# Mutational analysis of a minibinder against a PIN-family toxin

The starting design is a helical minibinder of 92 residues that sits with its third and fourth helices against the target, a putative PIN-family toxin from a bacterial toxin-antitoxin system.

Target sequence: MRADPLLPPYALVVVDTNVLLSAALVRSGTAALLVDRLLAHGKLVFTEVTFAEMESRIWKPRFDRYLSMETRRTILRELNASACWVDVPDRIAQQRHSRDPSDDAFIHAAKAAGVTRLVSGDDDLLCLDPLGELRILSPRDALGELGAGS

Starting design: NNVLEEFYKVVVKEIAKAKDKETKKKLKKEAKILKEIAKADIEEAEKLLDKLVELVKQVDNSKMAYLAVKLIDALEDKKEEQEEAYSKKHNQ

This is the structural model for those sequences.
């Protein structure tokens, strides 16, 4: 029996929408491997805002060519079933961090949930690392940390 | 567009790092397709993007996958702008 679960910081984690979509798009890639491990051994943090964004983005018609309707429904069902739902207090929701205000929603989710890891491929988020106790890592760096954490 | 430029820069970096001839060839195709998308109309860009996505699936690079998603969104935004312009001409 393997006795090597996820590192404690990854038991609850925020993953940005584009990482989740890229994991869905490229099933053999690094982002997909990371997300699969996170879901197998932990939970993804969502707020109403961040889940609504994922739902809105995955249903855009342009994705019809790459992801079947059944696949998209399955992804959302699995994400919802595995989600750790968090409400964002107004004091956190008012905070500005990124040059792109829409990216702040992921930081708000992380702060509200008290998690220390946010996985993103967005340079506007990555450039903020470290944000207090919150580490903001690329999928490659997050996967490397998980693999190195013995 | 800014997404195309960022994507192209990543592909060029990966070409320089690639040791395998087959991988390097796929990356050079990605770079060529990105330049073609920059010049294409929406209909041709859709076909080129399909080819680009297929190549991205064959080369494991999370940043390229991330940028492919951004490019899919950018093309959808452009289609929406075109449809809005058409609707304004024909709804008035």
């Amino acid at each position: 029996m393997r006795a090597d679960p996820l590192l404690p910081p990854y038991a609850l984690v925020v993953v940005d929408t584009n990482v989740l979509l890229s994991a869905a798009l490229v099933r053999s890639g690094t982002a997909a491997l990371l997300v699969d491990r996170l879901l197998a051994h932990g939970k993804l943090v969502f707020t109403e805002v961040t889940f609504a964004e994922m739902e809105s983005r995955i249903w855009k018609p342009r994705f019809d060519r790459y992801l079947s309707m059944e696949t998209r429904r399955t992804i959302l069902r699995e994400l919802n079933a595995s989600a750790c739902w968090v409400d964002v207090p107004d004091r956190i929701a008012q905070q500005r961090h990124s040059r792109d205000p829409s990216d702040d929603a992921f930081i708000h989710a992380a702060k509200a949930a008290g998690v220390t890891r946010l996985v993103s491929g967005d340079d506007d988020l990555l450039c903020l690392d470290p944000l207090g106790e919150l580490r903001i890592l690329s999928p490659r760096d997050a996967l490397g940390e998980l693999g190195a954490g013995s | 567009n800014n997404v195309l430029e960022e994507f192209y820069k990543v592909v060029v970096k990966e070409i320089a790092k690639a040791k395998d001839k087959e991988t390097k060839k796929k990356l050079k195709k990605e770079a060529k397709i990105l330049k073609e998308i920059a010049k294409a109309d929406i209909e041709e860009a859709e076909k080129l993007l399909d080819k680009l996505v297929e190549l991205v699936k064959q080369v494991d690079n999370s940043k390229m996958a991330y940028l492919a998603v951004k490019l899919i969104d950018a093309l959808e935004d452009k289609k929406e702008e075109q449809e809005e312009a058409y609707s304004k001409k024909h709804n008035q």

Helix 3 meets target L25, R62, R65 and Y66, and the following loop reaches target T30. Helix 4 runs from target G121–D123, past N18–S22, to R57–F63. Both chains have a Y66, and all mutations are in the binder.

All structures and binding outcomes here are computed, not measured. Each trial modifies the baseline, the best design so far, and is compared with it.

## 1. D50->V/I72->V

Binder D50 forms a salt bridge with target R65 and a hydrogen bond with target Y66, while I72 rests against target R62, F63 and Y66. In silico, the pair should lower affinity, so the baseline stands. Both valines keep these partners, but the polar bonds disappear. A nonpolar residue may suit position 50 poorly, or the shorter V72 may fit less snugly.

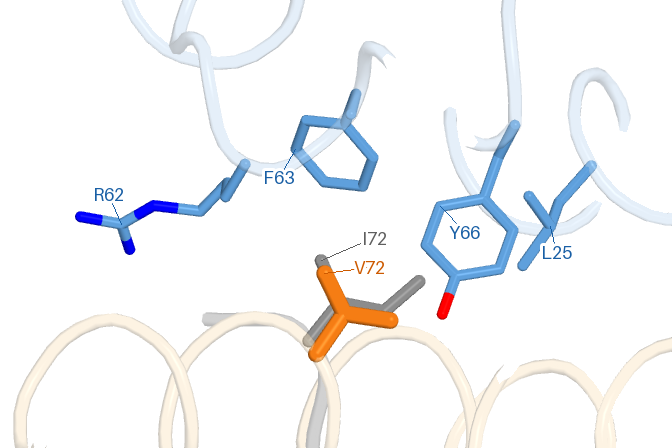
I72->V beside target L25, R62, F63 and Y66, with the old side chain gray, the new one orange and target residues blue. The close-ups each come from a single predicted structure, whose polar contacts are dashed; the text counts only contacts that most of the models share.

## 2. V53->M/A65->L

Binder V53 contacts target L25 and Y66, and A65 contacts target V26. With these mutations predicted affinity falls, and neither is kept. L65 additionally reaches target S22, but M53 loses target L25 and binder D60 loses a hydrogen bond to target T30. The added bulk may displace the neighboring loop.

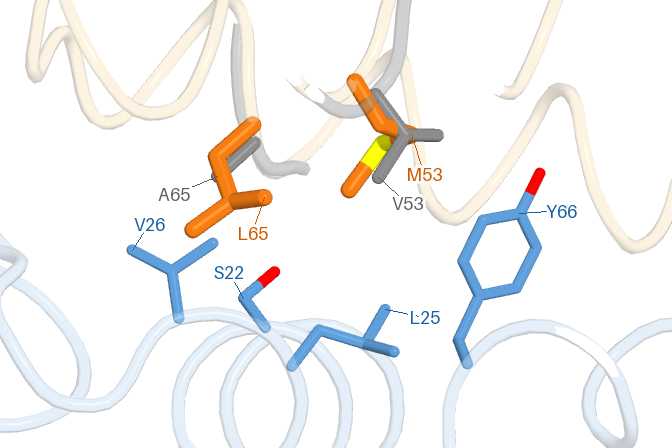
V53->M/A65->L with target S22, L25, V26 and Y66.

## 3. Y66->H/E80->T

Binder Y66 lies against target N18, V19, G121 and D122, hydrogen-bonding to target D16 and the D122 backbone; E80 has no stable partner. The change seems to hurt modelled binding and is discarded. H66 bonds to target N18 and the G121 backbone, while T80 remains unengaged. Histidine is probably too short to replace tyrosine here.

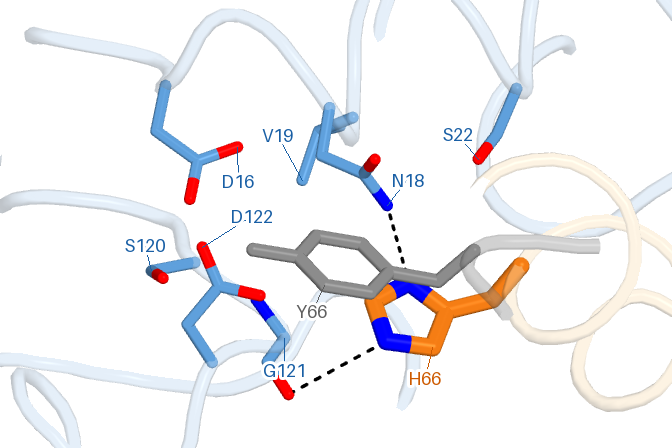
Y66->H among target D16, N18, V19, G121 and D122.

## 4. I72->W/D73->A

Binder I72 touches target R62, F63 and Y66, and D73 pairs with target R57. By computation, the mutations should lower affinity, leaving the baseline unchanged. W72 loses target Y66, and A73 cannot form the salt bridge. Either an ill-fitting ring or the missing charge could be responsible.

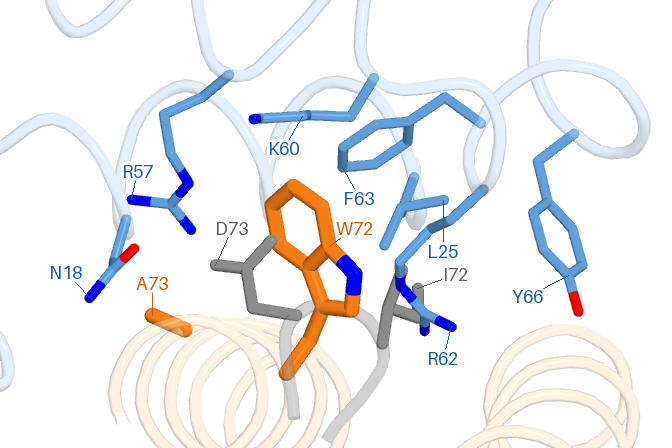
I72->W/D73->A with target R57, R62, F63 and Y66.

## 5. Y66->N/K70->T

Binder Y66 spans the site between target D16 and D122, whereas K70 only grazes target N18. When both are replaced, expected affinity falls, and the baseline stays. Each new residue hydrogen-bonds to target N18, but the tyrosine's contacts vanish. As in trial 3, binder K63 also loses its bond to target G121. Small polar groups apparently cannot substitute for the large ring and its hydroxyl.

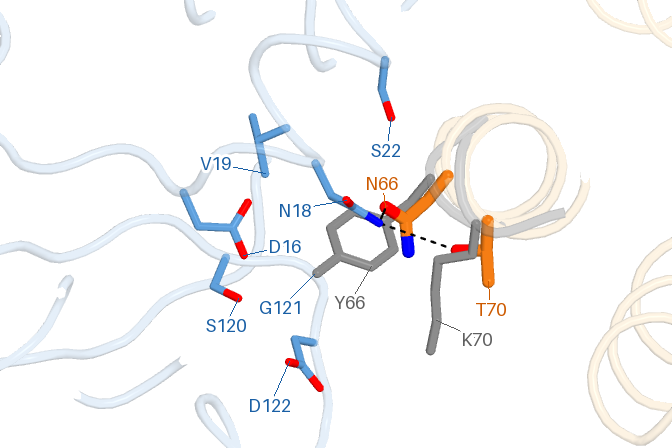
Y66->N/K70->T among target D16, N18, V19, G121 and D122.

## 6. D50->W/K57->A

Binder D50 bonds to target R65 and Y66, while K57 brushes target L25, V26 and S28. This pair seems to hurt predicted binding severely and is dropped. W50 lies against the same partners without polar bonds, the A57 backbone bonds to target S28, and binder E46 loses target R62. A bulky ring may crowd this charged patch, although the effect of A57 cannot be separated.

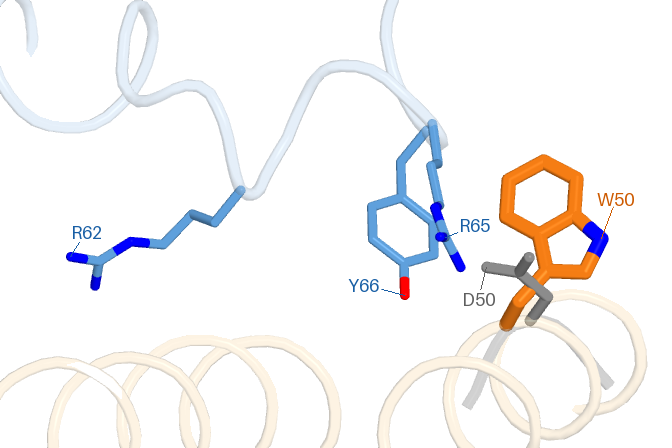
D50->W beside target R62, R65 and Y66.

## 7. K57->I/S62->I

Both binder residues make only glancing contact, K57 with target L25, V26 and S28, and S62 with target T30, A31, P139 and R140. In silico, the isoleucines should leave affinity about the same, and they are not adopted. I62 settles against target T30, A31 and P139, but binder A65 loses target V26. Gains and losses may cancel.

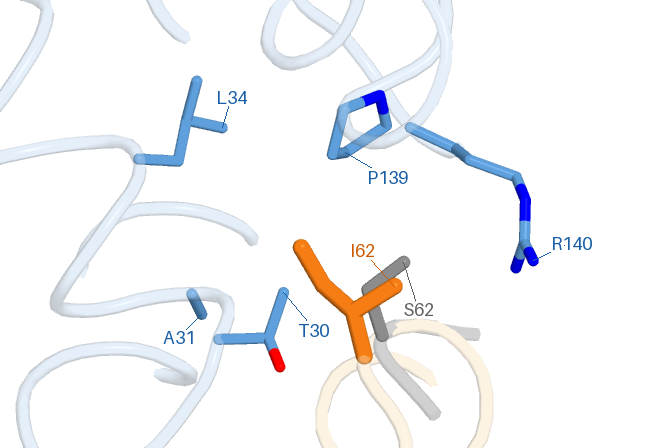
S62->I with target T30, A31, P139 and R140.

## 8. K57->P/D60->V

Binder K57 skirts target L25, V26 and S28, and D60 hydrogen-bonds to the side chain and backbone of target T30. Through these mutations predicted affinity falls sharply, so the baseline remains. The complex cannot be modelled with confidence, leaving the new contacts unknown. Proline may distort helix 3, and valine cannot supply the aspartate's hydrogen bonds.

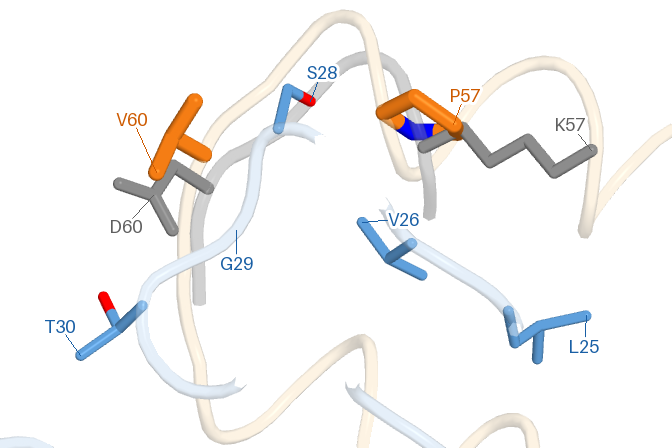
K57->P/D60->V with target L25, V26, S28, G29 and T30.

## 9. V69->L/E80->R

Binder V69 sits on target L21 and S22, while E80 makes no lasting contact. The pair seems very damaging to computed binding and is rejected. R80 finds no partner. L69 adds target N18 and F63, but binder Y66 loses target D16 and V19, and binder I72 loses target F63. Leucine probably pushes its neighbors out of place.

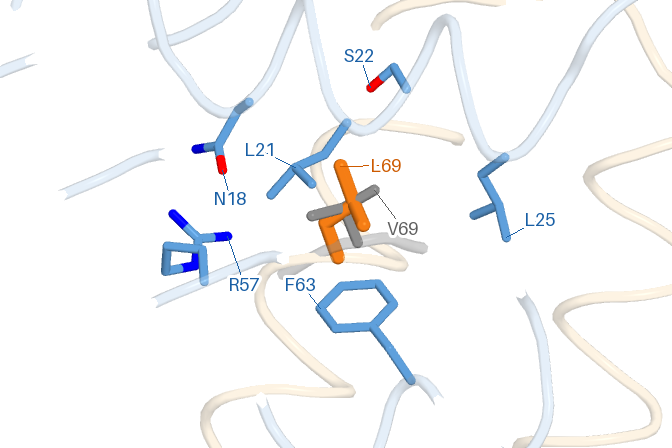
V69->L among target N18, L21, S22 and F63.

## 10. N1->S/S62->P

Binder N1 has no stable target contact, and S62 lightly touches target T30, A31, P139 and R140. According to the prediction, the pair should raise affinity, and it becomes the baseline. S1 stays unengaged, while P62 rests on target T30 and R140. Proline is often well tolerated at the start of a helix and may stiffen helix 4 there, though its contribution is not isolated.

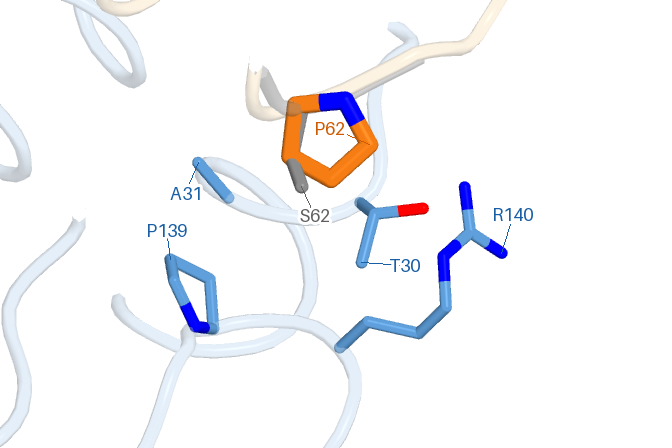
S62->P with target T30, A31, P139 and R140.

## 11. N61->F/D77->E

Binder N61 grazes target R140, and D77 forms a salt bridge with target K60. With the binder so modified, predicted affinity falls, and neither mutation is retained. Neither new residue holds a target contact. An exposed phenylalanine may be unfavorable, and the cost of the lost bridge is uncertain.

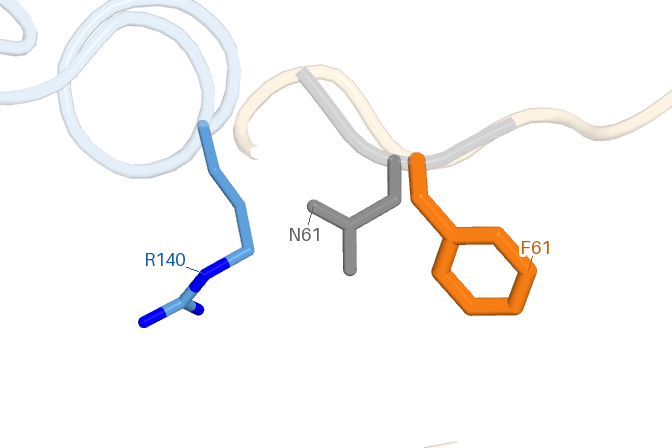
N61->F with target R140.

## 12. V53->T/A65->P

Binder V53 meets target L25 and Y66, and A65 meets target V26. The mutations seem to hurt modelled binding greatly and are set aside. Both positions keep their partners, but binder D60 loses its hold on target G29 and T30. A proline further into helix 4 may distort the preceding loop, while threonine brings polarity to a hydrophobic contact.

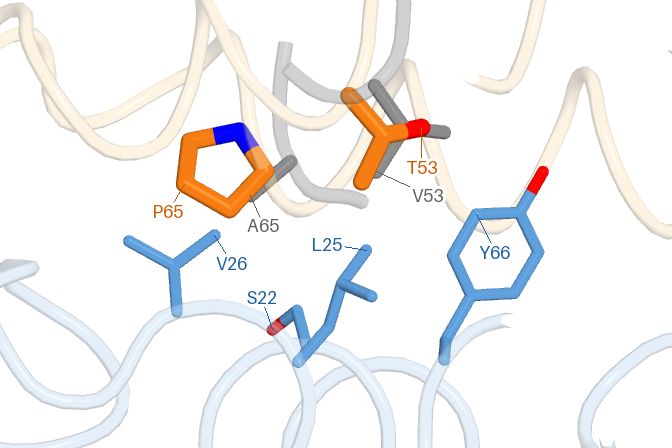
V53->T/A65->P with target S22, L25, V26 and Y66.

## 13. E46->D/E76->R

In the baseline, binder E46 contacts target R62, partly through a backbone hydrogen bond, and E76 lies against target K60 and R62. In silico, the pair should scarcely alter affinity, so the baseline stands. D46 merely brushes target R65, while R76 touches target R62 and approaches the similarly charged R65. Neither glutamate appears essential in this setting.

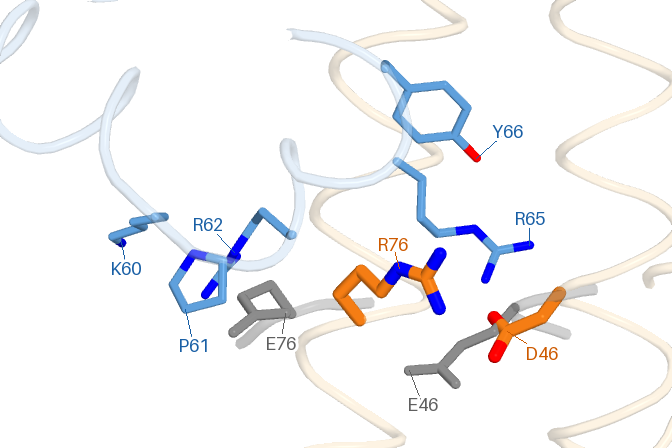
E46->D/E76->R with target K60, R62, R65 and Y66.

## 14. D50->E/E76->G

Binder D50 now forms salt bridges with target R62 and R65 and a hydrogen bond with target Y66; E76 touches target K60 and R62. Through these mutations predicted affinity rises substantially, and both enter the baseline. E50 lies along target R65 and Y66, keeping the R65 bridge, while G76 hardly reaches target R62. Binder E46 gains its own bridge to target R65. Longer reach at position 50, extra room at 76, or both may accommodate the arginines better.

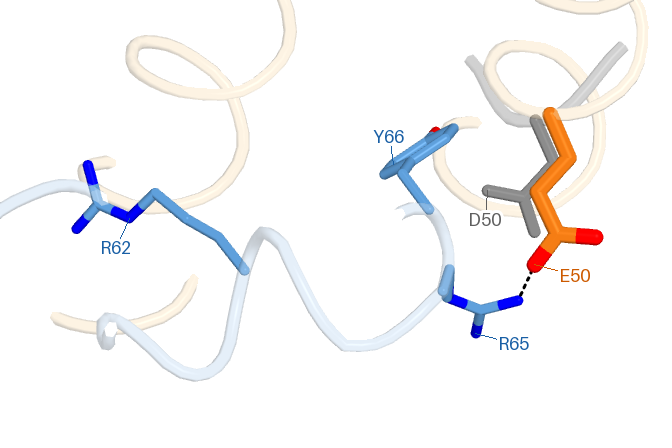
D50->E beside target R62, R65 and Y66.

## 15. E50->R/D77->V

Binder E50 pairs with target R65 and touches target Y66, while D77 now pairs with target R62. The change seems to matter little for predicted binding and is not carried forward. Both salt bridges disappear, yet R50 still lies against target R65 and Y66. This suggests that a long, flexible, polar side chain matters more at position 50 than the sign of its charge.

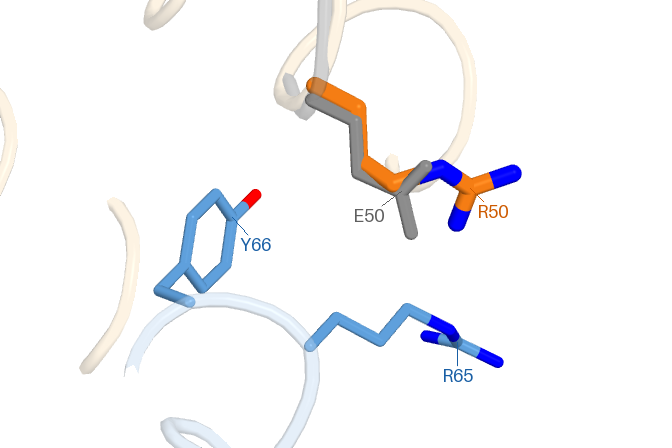
E50->R beside target R65 and Y66.

## The resulting design and the target's preferences

The best design comes from trial 14. It carries N1->S/D50->E/S62->P/E76->G and is predicted to bind far better than the start, with a confidently modelled interface.

Final design: SNVLEEFYKVVVKEIAKAKDKETKKKLKKEAKILKEIAKADIEEAEKLLEKLVELVKQVDNPKMAYLAVKLIDALGDKKEEQEEAYSKKHNQ

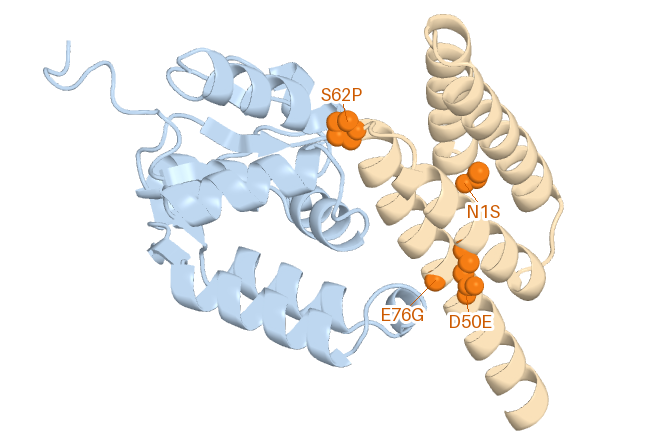
The final complex, with the target pale blue, the binder pale orange and side chains that differ from the start as orange spheres.

Because the mutations come in pairs, preferences at single positions remain inferences. The predictions favor a tyrosine at binder position 66, reaching target D16 and D122, supported by compact hydrophobic residues: binder V53, A65, V69 and I72. Near target T30, they favor a hydrogen-bonding aspartate at binder position 60 and a proline at 62. Around target R57, R62 and R65, they favor a largely acidic binder surface that retains D73 and combines a long polar residue at 50 with glycine at 76, although not every salt bridge is needed.

The predictions disfavor smaller residues at binder position 66, hydrophobic residues at 50, prolines at 57 or 65, and extra bulk in the central hydrophobic patch, where new contacts tend to come at the expense of existing ones.